# Design review: a nanobody against an Acidobacteriota CSD domain-containing protein

Target, a cold-shock domain (CSD) protein from unclassified Acidobacteriota: MTGIVKKIDAQGFGIIDGADGSKVPFIRSDVMNRHILEPGQKVIFSVRRVKDQAFAENVVVMREQHNW

Starting nanobody (VHH): QVQLQESGGGLVQAGGSLRLSCAASGSDVVEYYLGWYRQAPGKEREFVAGINVFGYTLYADSVKGRFTISRDNDTVYLQMNSLKPEDTAVYYCAAIPMESFSENATPDYWGQGTQVTVSS

Structure prediction before any mutation:
Amino acid sequence: MTGIVKKIDAQGFGIIDGADGSKVPFIRSDVMNRHILEPGQKVIFSVRRVKDQAFAENVVVMREQHNW
Amino acid sequence: QVQLQESGGGLVQAGGSLRLSCAASGSDVVEYYLGWYRQAPGKEREFVAGINVFGYTLYADSVKGRFTISRDNDTVYLQMNSLKPEDTAVYYCAAIPMESFSENATPDYWGQGTQVTVSS
């Protein structure tokens, strides 16, 4: 699933606005490719459900510009 | 938007236990820490405990070891053990923005409160 980082707190907990309109909580330790997170970053992630609550896993931050 | 409804208050003897419940509803509940505040007569409302959707908890020093906060989806519980007369207060469920969470934060939403009375 794709989404946009909405917010992240000082403890490393955050919310993604999913492309399907869902709000998906995540932990910064589940972000695979960056240590620094900012609101507005585009992400790709897997959804894991625990007791019907969705959580984001394997979060990959996509850069707006890539220089290869 | 979050709506909060407390339950489980009552009268208990010192040394007893009570369990409070708070049902949260709304489209944005996952964005909030859910917690408990209390207000004794003639005192300001004070932080008791808070928990987020991942189970991260924070407690006031006055209740550590006696109170346990827990969360099951959008329902939050406060297990209060070893109650003392000084725990007598109105207990409020509250929703605190995750980016502002601290013992001094101002919650965005409040429940209506439930009375807890601990007799000696």
């Amino acid at each position: 699933m794709t989404g946009i980082v909405k917010k992240i707190d000082a403890q490393g907990f955050g919310i993604i606005d999913g492309a399907d309109g869902s709000k998906v909580p995540f932990i910064r330790s589940d972000v695979m490719n960056r240590h620094i997170l900012e609101p507005g970053q585009k992400v790709i992630f897997s959804v894991r459900r625990v007791k019907d609550q969705a959580f984001a896993e394997n979060v990959v931050v996509m850069r707006e510009q890539h220089n290869w | 938007q979050v709506q909060l409804q407390e339950s489980g208050g009552g009268l208990v003897q010192a040394g007893g236990s009570l369990r409070l419940s708070c049902a949260a509803s709304g489209s944005d509940v996952v964005e909030y820490y859910l917690g408990w505040y209390r207000q004794a007569p003639g005192k300001e409302r004070e932080f008791v405990a808070g928990i987020n959707v991942f189970g991260y908890t924070l407690y006031a020093d006055s209740v550590k070891g006696r109170f346990t906060i827990s969360r099951d989806n959008d329902t939050v519980y406060l297990q209060m053990n070893s109650l003392k007369p000084e725990d007598t207060a109105v207990y409020y469920c509250a929703a605190i923005p995750m980016e502002s969470f601290s013992e001094n934060a101002t919650p965005d939403y409040w429940g209506q409160g439930t009375q807890v009375t601990v007799s000696s």

The site is formed mostly by the target's strands, where F13, I15, P25, F26, I27 and F55 offer a hydrophobic surface. Around it lie the target's K6, K7, D9, K23 and Q53, and its loop residues Q11 and K51.

In the starting binder, CDR2 residues V53, F54 and Y56 cover much of this surface, with M98 joining from CDR3. The binder's E31 and E99 form salt bridges with target lysines, Y33 hydrogen-bonds to target D9, and framework N73 hydrogen-bonds to the backbone of target K51.

Every structure here is predicted, and every binding outcome is inferred from those structures, not measured. Numbering is sequential along each chain and follows no antibody scheme. Each step edits the binder's best sequence so far, called the parent sequence.

## 1. Y33V

The binder's Y33, in CDR1, hydrogen-bonds to target D9. Between the parent sequence and the Y33V variant, neither is predicted to be the better binder, and the parent stays.

Valine has no hydroxyl and makes no consistent contact with the target. The hydrogen bond appears to contribute little in this background.

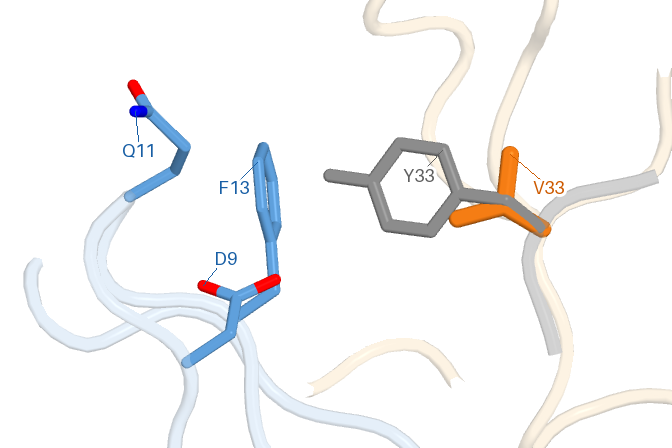
Y33V beside target D9, Q11 and F13, with the old side chain gray, the new one orange and target residues blue. In every panel, a dashed line is a polar contact in that particular model; the text counts only contacts that most of the models share.

## 2. V53P

The binder's V53, in CDR2, rests against target P25, Q53 and F55. The V53P variant is expected to bind less tightly than the parent sequence and is dropped.

The variant cannot be placed on the target with confidence. Proline is also small and nonpolar, but it restricts the backbone and removes an amide hydrogen, which may distort the loop carrying the binder's F54.

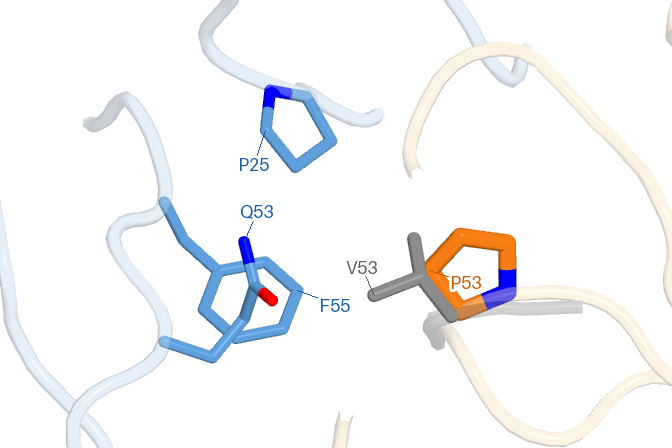
V53P with target P25, Q53 and F55.

## 3. Y56M

The binder's Y56, in CDR2, lies against target Q11 and F13. Placed in the parent sequence, Y56M seems favorable to predicted binding, and it is carried forward.

Methionine reaches target I27. Elsewhere, the binder's Y33 and N52 now meet target F13, and its V30 meets target P25. Replacing a bulky ring with a slimmer chain may let the neighboring residues settle closer to the hydrophobic surface.

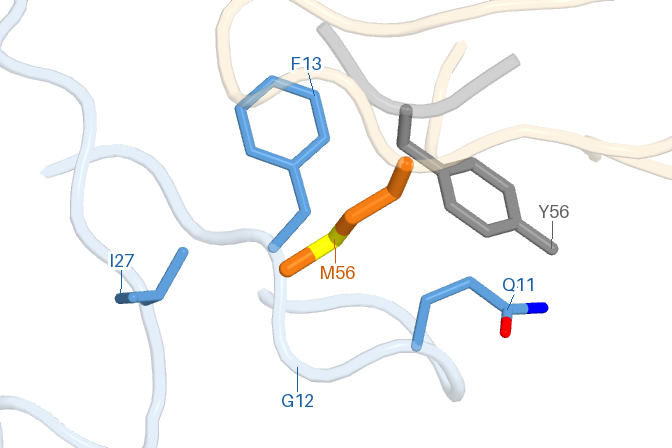
Y56M with target Q11, G12, F13 and I27.

## 4. N52D

The binder's N52, in CDR2, now touches target F13. Introducing N52D is predicted to lower binding sharply, so the parent sequence stands.

No reliable bound arrangement emerges. Aspartate has nearly the same shape as asparagine, which points to chemistry as the cause: a negative charge is probably costly to bury beside a phenyl ring.

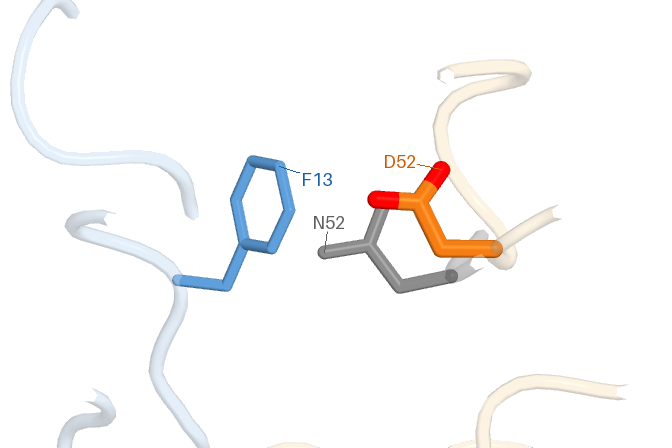
N52D next to target F13.

## 5. F54W and E99T

The binder's F54, in CDR2, nestles among target F13, P25, F26, I27 and F55, while E99, in CDR3, forms a salt bridge with target K7. Of the parent sequence and this double variant, the parent is by far the better predicted binder. Neither edit is kept.

The variant's position on the target is uncertain. Tryptophan may be too large for the space around residue 54, and threonine cannot form the salt bridge, but the two effects cannot be separated.

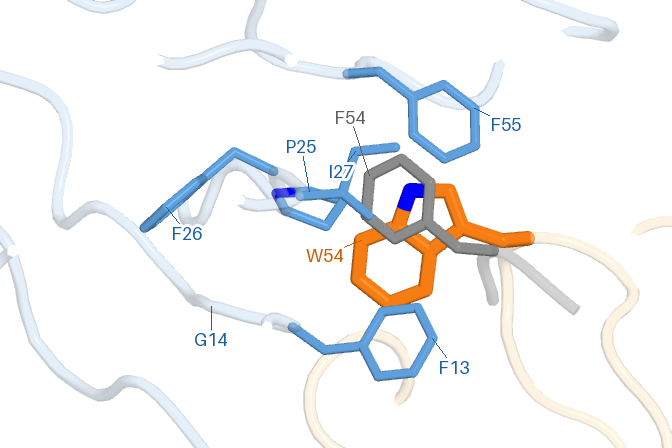
F54W among target F13, G14, P25, F26, I27 and F55.

## 6. Y33A and M98F

The binder's Y33 bonds to target D9 and leans on it and on F13. M98, in CDR3, stretches across target K7, I8, D9, F13, G14 and I15. By prediction, this variant should bind less tightly than the parent sequence, and it is set aside.

A33 has no lasting contact. F98 covers most of the methionine's patch but misses target I8. The binder's N52 and V53 lose target F13, while its E31 gains contact with target K6. Looser packing around F13 may explain the decline, though this step cannot assign it to either edit.

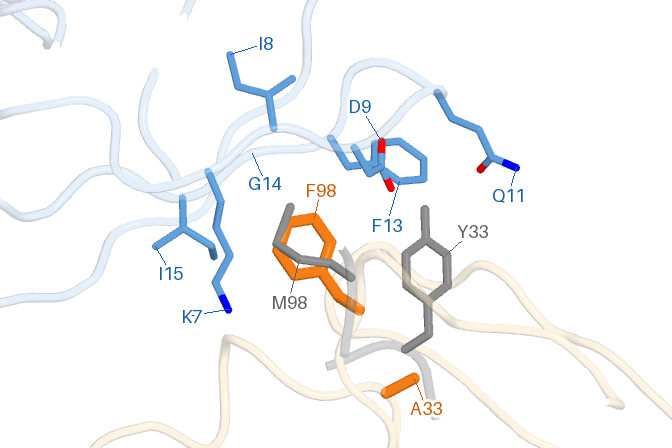
M98F and Y33A with target K7, I8, D9, Q11, F13, G14 and I15.

## 7. D28K

The binder's D28, in CDR1, only grazes target K23. In the parent sequence, D28K appears unfavorable to computed binding and is not adopted.

K28 finds no regular partner, and the binder's N73 loses its hydrogen bond to the backbone of target K51. A positive charge beside target K23 is plausibly repelled, which could shift the binder slightly.

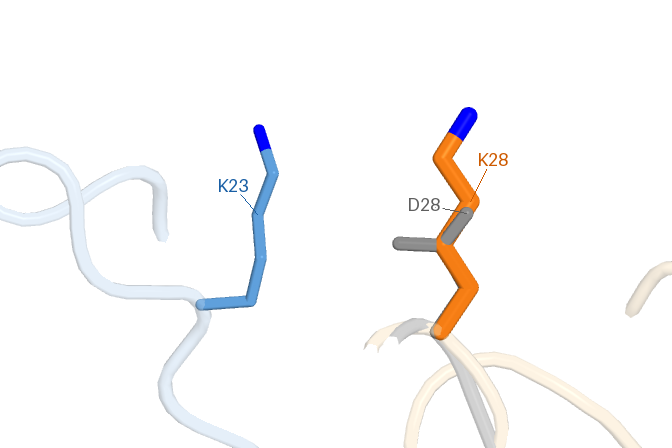
D28K near target K23.

## 8. Y33I and F54L

These edits replace both the binder's Y33, which contacts target D9 and F13, and its F54, surrounded by target F13, P25, F26, I27 and F55. Introducing them is expected to lower binding greatly, and the parent sequence is retained.

The modelling gives no trustworthy complex. Both replacements are hydrophobic, but together they remove the aromatic rings that these positions bring to target F13. The earlier tolerance of Y33V makes F54L the stronger suspect, without proving it responsible.

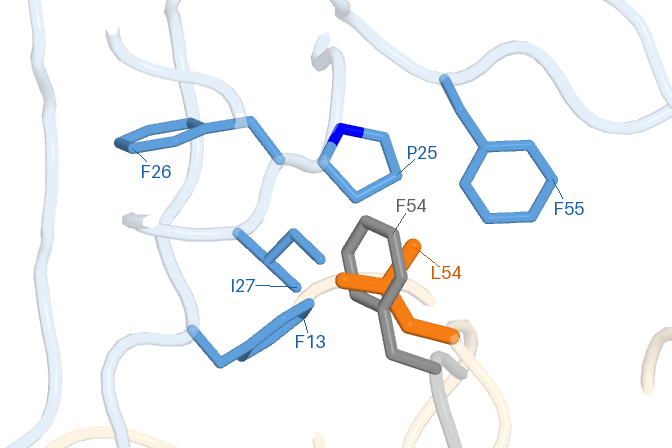
F54L with target F13, P25, F26, I27 and F55.

## 9. D28Y and V30F

Both positions are in the binder's CDR1, where D28 brushes target K23 and V30 touches target P25. Of the parent sequence and the double variant, the variant is the better predicted binder. Both edits are carried forward.

Y28 lies against target K23, and F30 spans target I15, K23, P25 and Q53. The binder's E31 gives up its salt bridge to target K6 and its close packing with K7 and K23. Aromatic rings suit both the hydrophobic surface and a lysine's long carbon chain, and that gain probably outweighs the losses. This step does not show how the edits share the credit.

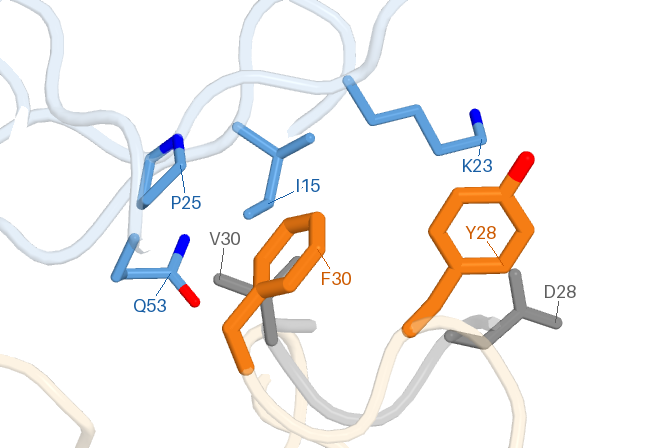
V30F and D28Y with target I15, K23, P25 and Q53.

## 10. E103A

The binder's E103, in CDR3, has no persistent contact with the target. The E103A variant is modelled as binding less tightly than the parent sequence and is discarded.

Alanine makes no contact either, yet the binder's M98 loses target I15 and its N73 loses the bond to the backbone of target K51. Direct contacts at 103 do not explain this. The glutamate may help shape CDR3.

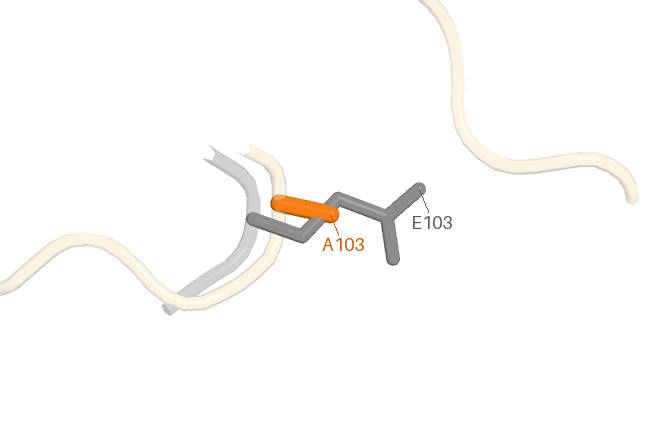
E103A, with no target residue close enough to be drawn.

## 11. M56T

The binder's M56, in CDR2, sits against target Q11 and I27. M56T seems favorable to predicted binding when placed in the parent sequence, and the variant becomes the new parent.

Threonine only skims those residues, while framework N73 gains contact with target Q53. From tyrosine to methionine to threonine, each reduction in size has helped. Position 56 may matter more for leaving the binder room to seat than for its own contacts.

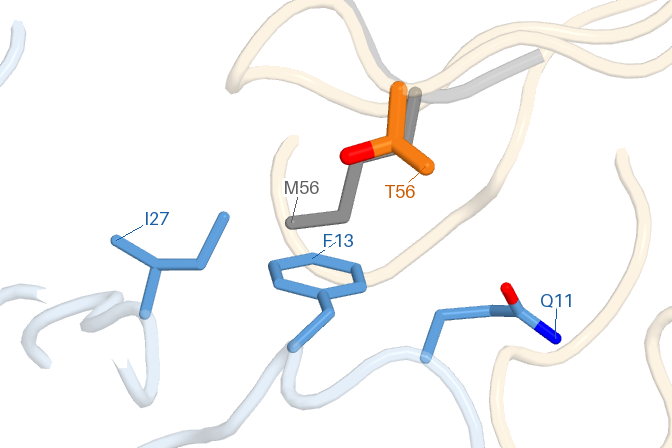
M56T with target Q11, F13 and I27.

## 12. F30I

The binder's F30, in CDR1, covers target I15, K23, P25 and Q53. Introducing F30I is predicted to lower binding substantially, so phenylalanine stays.

Isoleucine keeps target P25 and Q53 but falls short of I15 and K23, and the binder's M98 also loses I15. Like the original valine, it seems to lack the reach of the ring. This supports a real contribution from F30 in step 9, while leaving that of Y28 unresolved.

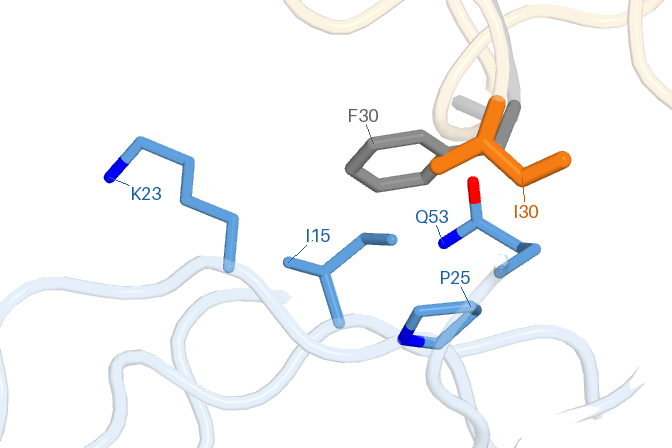
F30I with target I15, K23, P25 and Q53.

## 13. T57N

The binder's T57, in CDR2, makes no sustained contact with the target. Of the parent sequence and the T57N variant, the prediction favors the variant, and the edit is carried forward.

Asparagine also stays clear of the target, so the contacts offer no explanation. An effect on the conformation of CDR2 is possible.

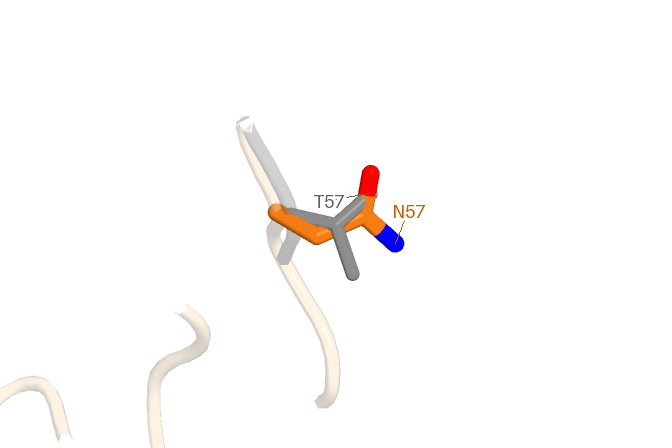
T57N, with no target residue near enough to appear.

## 14. M98N

The binder's M98, in CDR3, runs along target K7, I8, D9, F13, G14 and I15. The M98N variant is expected to bind far less tightly than the parent sequence and is not kept.

Asparagine retains target K7, D9 and F13 and adds a hydrogen bond to the F13 backbone, but loses I8, G14 and I15. The binder's E99 no longer packs closely with target K7, and N73 loses a hydrogen bond to the backbone of target V50. The new polar bond apparently cannot make up for the methionine's broad nonpolar coverage.

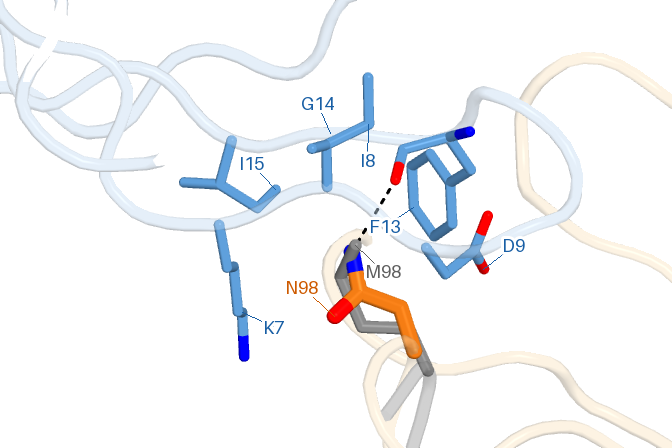
M98N with target K7, I8, D9, F13, G14 and I15.

## 15. F54L

The binder's F54, which fits among target F13, P25, F26, I27 and F55, is here edited alone. In the parent sequence, F54L appears strongly unfavorable to predicted binding, and phenylalanine remains.

Leucine keeps these neighbors except P25, and the binder's N73 loses its bond to the backbone of target V50. The site seems to need a flat ring that fills the space between the target's aromatic residues and its proline. This edit could account for the result of step 8, although the parent has since changed.

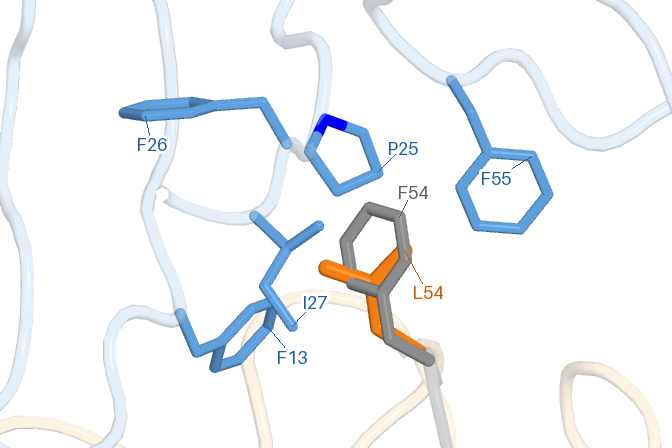
F54L among target F13, P25, F26, I27 and F55.

## 16. M98S

The binder's M98 again starts in contact with target K7, I8, D9, F13, G14 and I15. Introducing M98S is computed to lower binding steeply, and the parent sequence is unchanged.

Serine touches only target F13. As with asparagine, a short polar side chain probably leaves too much of this patch uncovered.

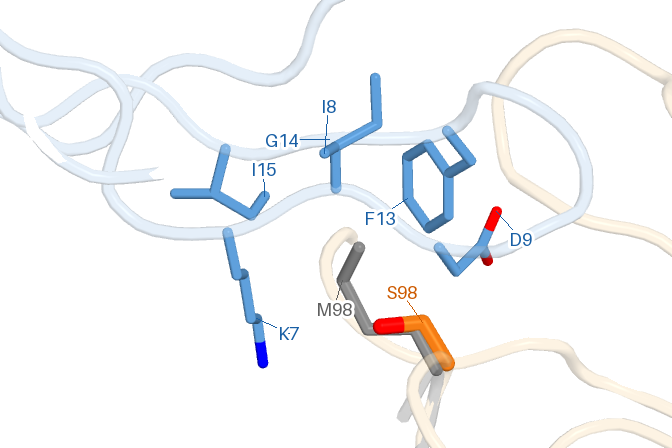
M98S with target K7, I8, D9, F13, G14 and I15.

## 17. M98F

Phenylalanine replaces the binder's M98 over target K7, I8, D9, F13, G14 and I15, this time with Y33 in place. Of the parent sequence and the M98F variant, the parent is much the better predicted binder and is retained.

F98 reaches all the same target residues, but the binder's Y33 no longer lies against target D9 and F13. The rigid ring may crowd its neighbor where flexible methionine fits. Together with the asparagine and serine variants, this suggests that position 98 needs the right shape as well as nonpolar reach.

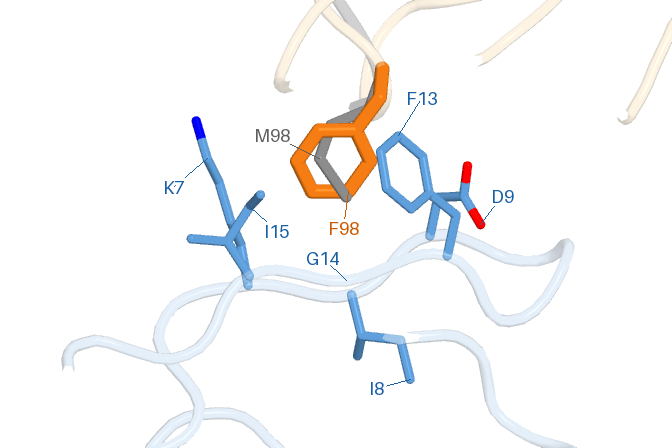
M98F with target K7, I8, D9, F13, G14 and I15.

## What this target wants from a binder

The best design is the one from step 13, which differs from the start by D28Y, V30F, Y56T (by way of methionine) and T57N. Its interface is modelled with confidence, and it is predicted to bind far better than the starting nanobody.

Final sequence: QVQLQESGGGLVQAGGSLRLSCAASGSYVFEYYLGWYRQAPGKEREFVAGINVFGTNLYADSVKGRFTISRDNDTVYLQMNSLKPEDTAVYYCAAIPMESFSENATPDYWGQGTQVTVSS

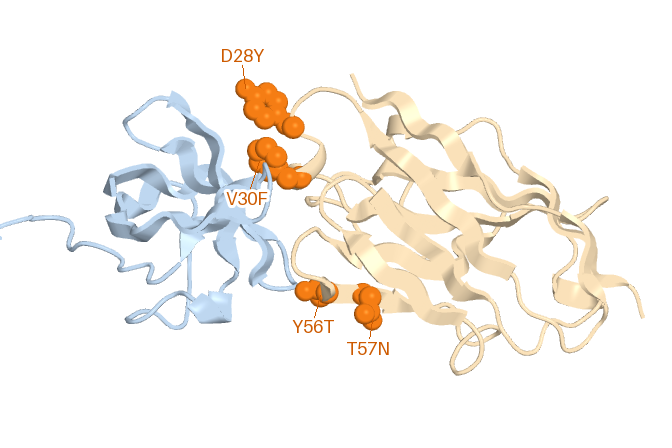
The whole final complex, with the target pale blue, the binder pale orange and side chains that differ from the start shown as orange spheres.

The predictions favor close, well-shaped hydrophobic coverage of the target's strands, carried by binder positions 30, 54 and 98. They prefer phenylalanine at 30, spanning target I15, K23, P25 and Q53, and phenylalanine at 54, among target F13, P25, F26, I27 and F55. At 98 they prefer a long, flexible methionine, covering target K7 to D9 and F13 to I15.

Around that core, they favor valine at 53, neutral asparagine at 52 beside target F13, and a small residue such as threonine at 56. The binder's Y28 suits target K23, though it was tested only alongside F30. Y33 contacts target D9 and F13, but valine was tolerated there in the starting design.

At the rim, the best model has salt bridges from the binder's E31 and E99 to target K7 and from framework D72 to target K51, plus a hydrogen bond from N73 to the backbone of target V50. None was tested by a single edit. The binder's N57 and E103 are also favored, despite making no steady contact.

The predictions argue against lysine at 28, a negative charge at 52, proline at 53, smaller aliphatic replacements for the rings at 30 and 54, and either a short polar residue or a phenyl ring at 98.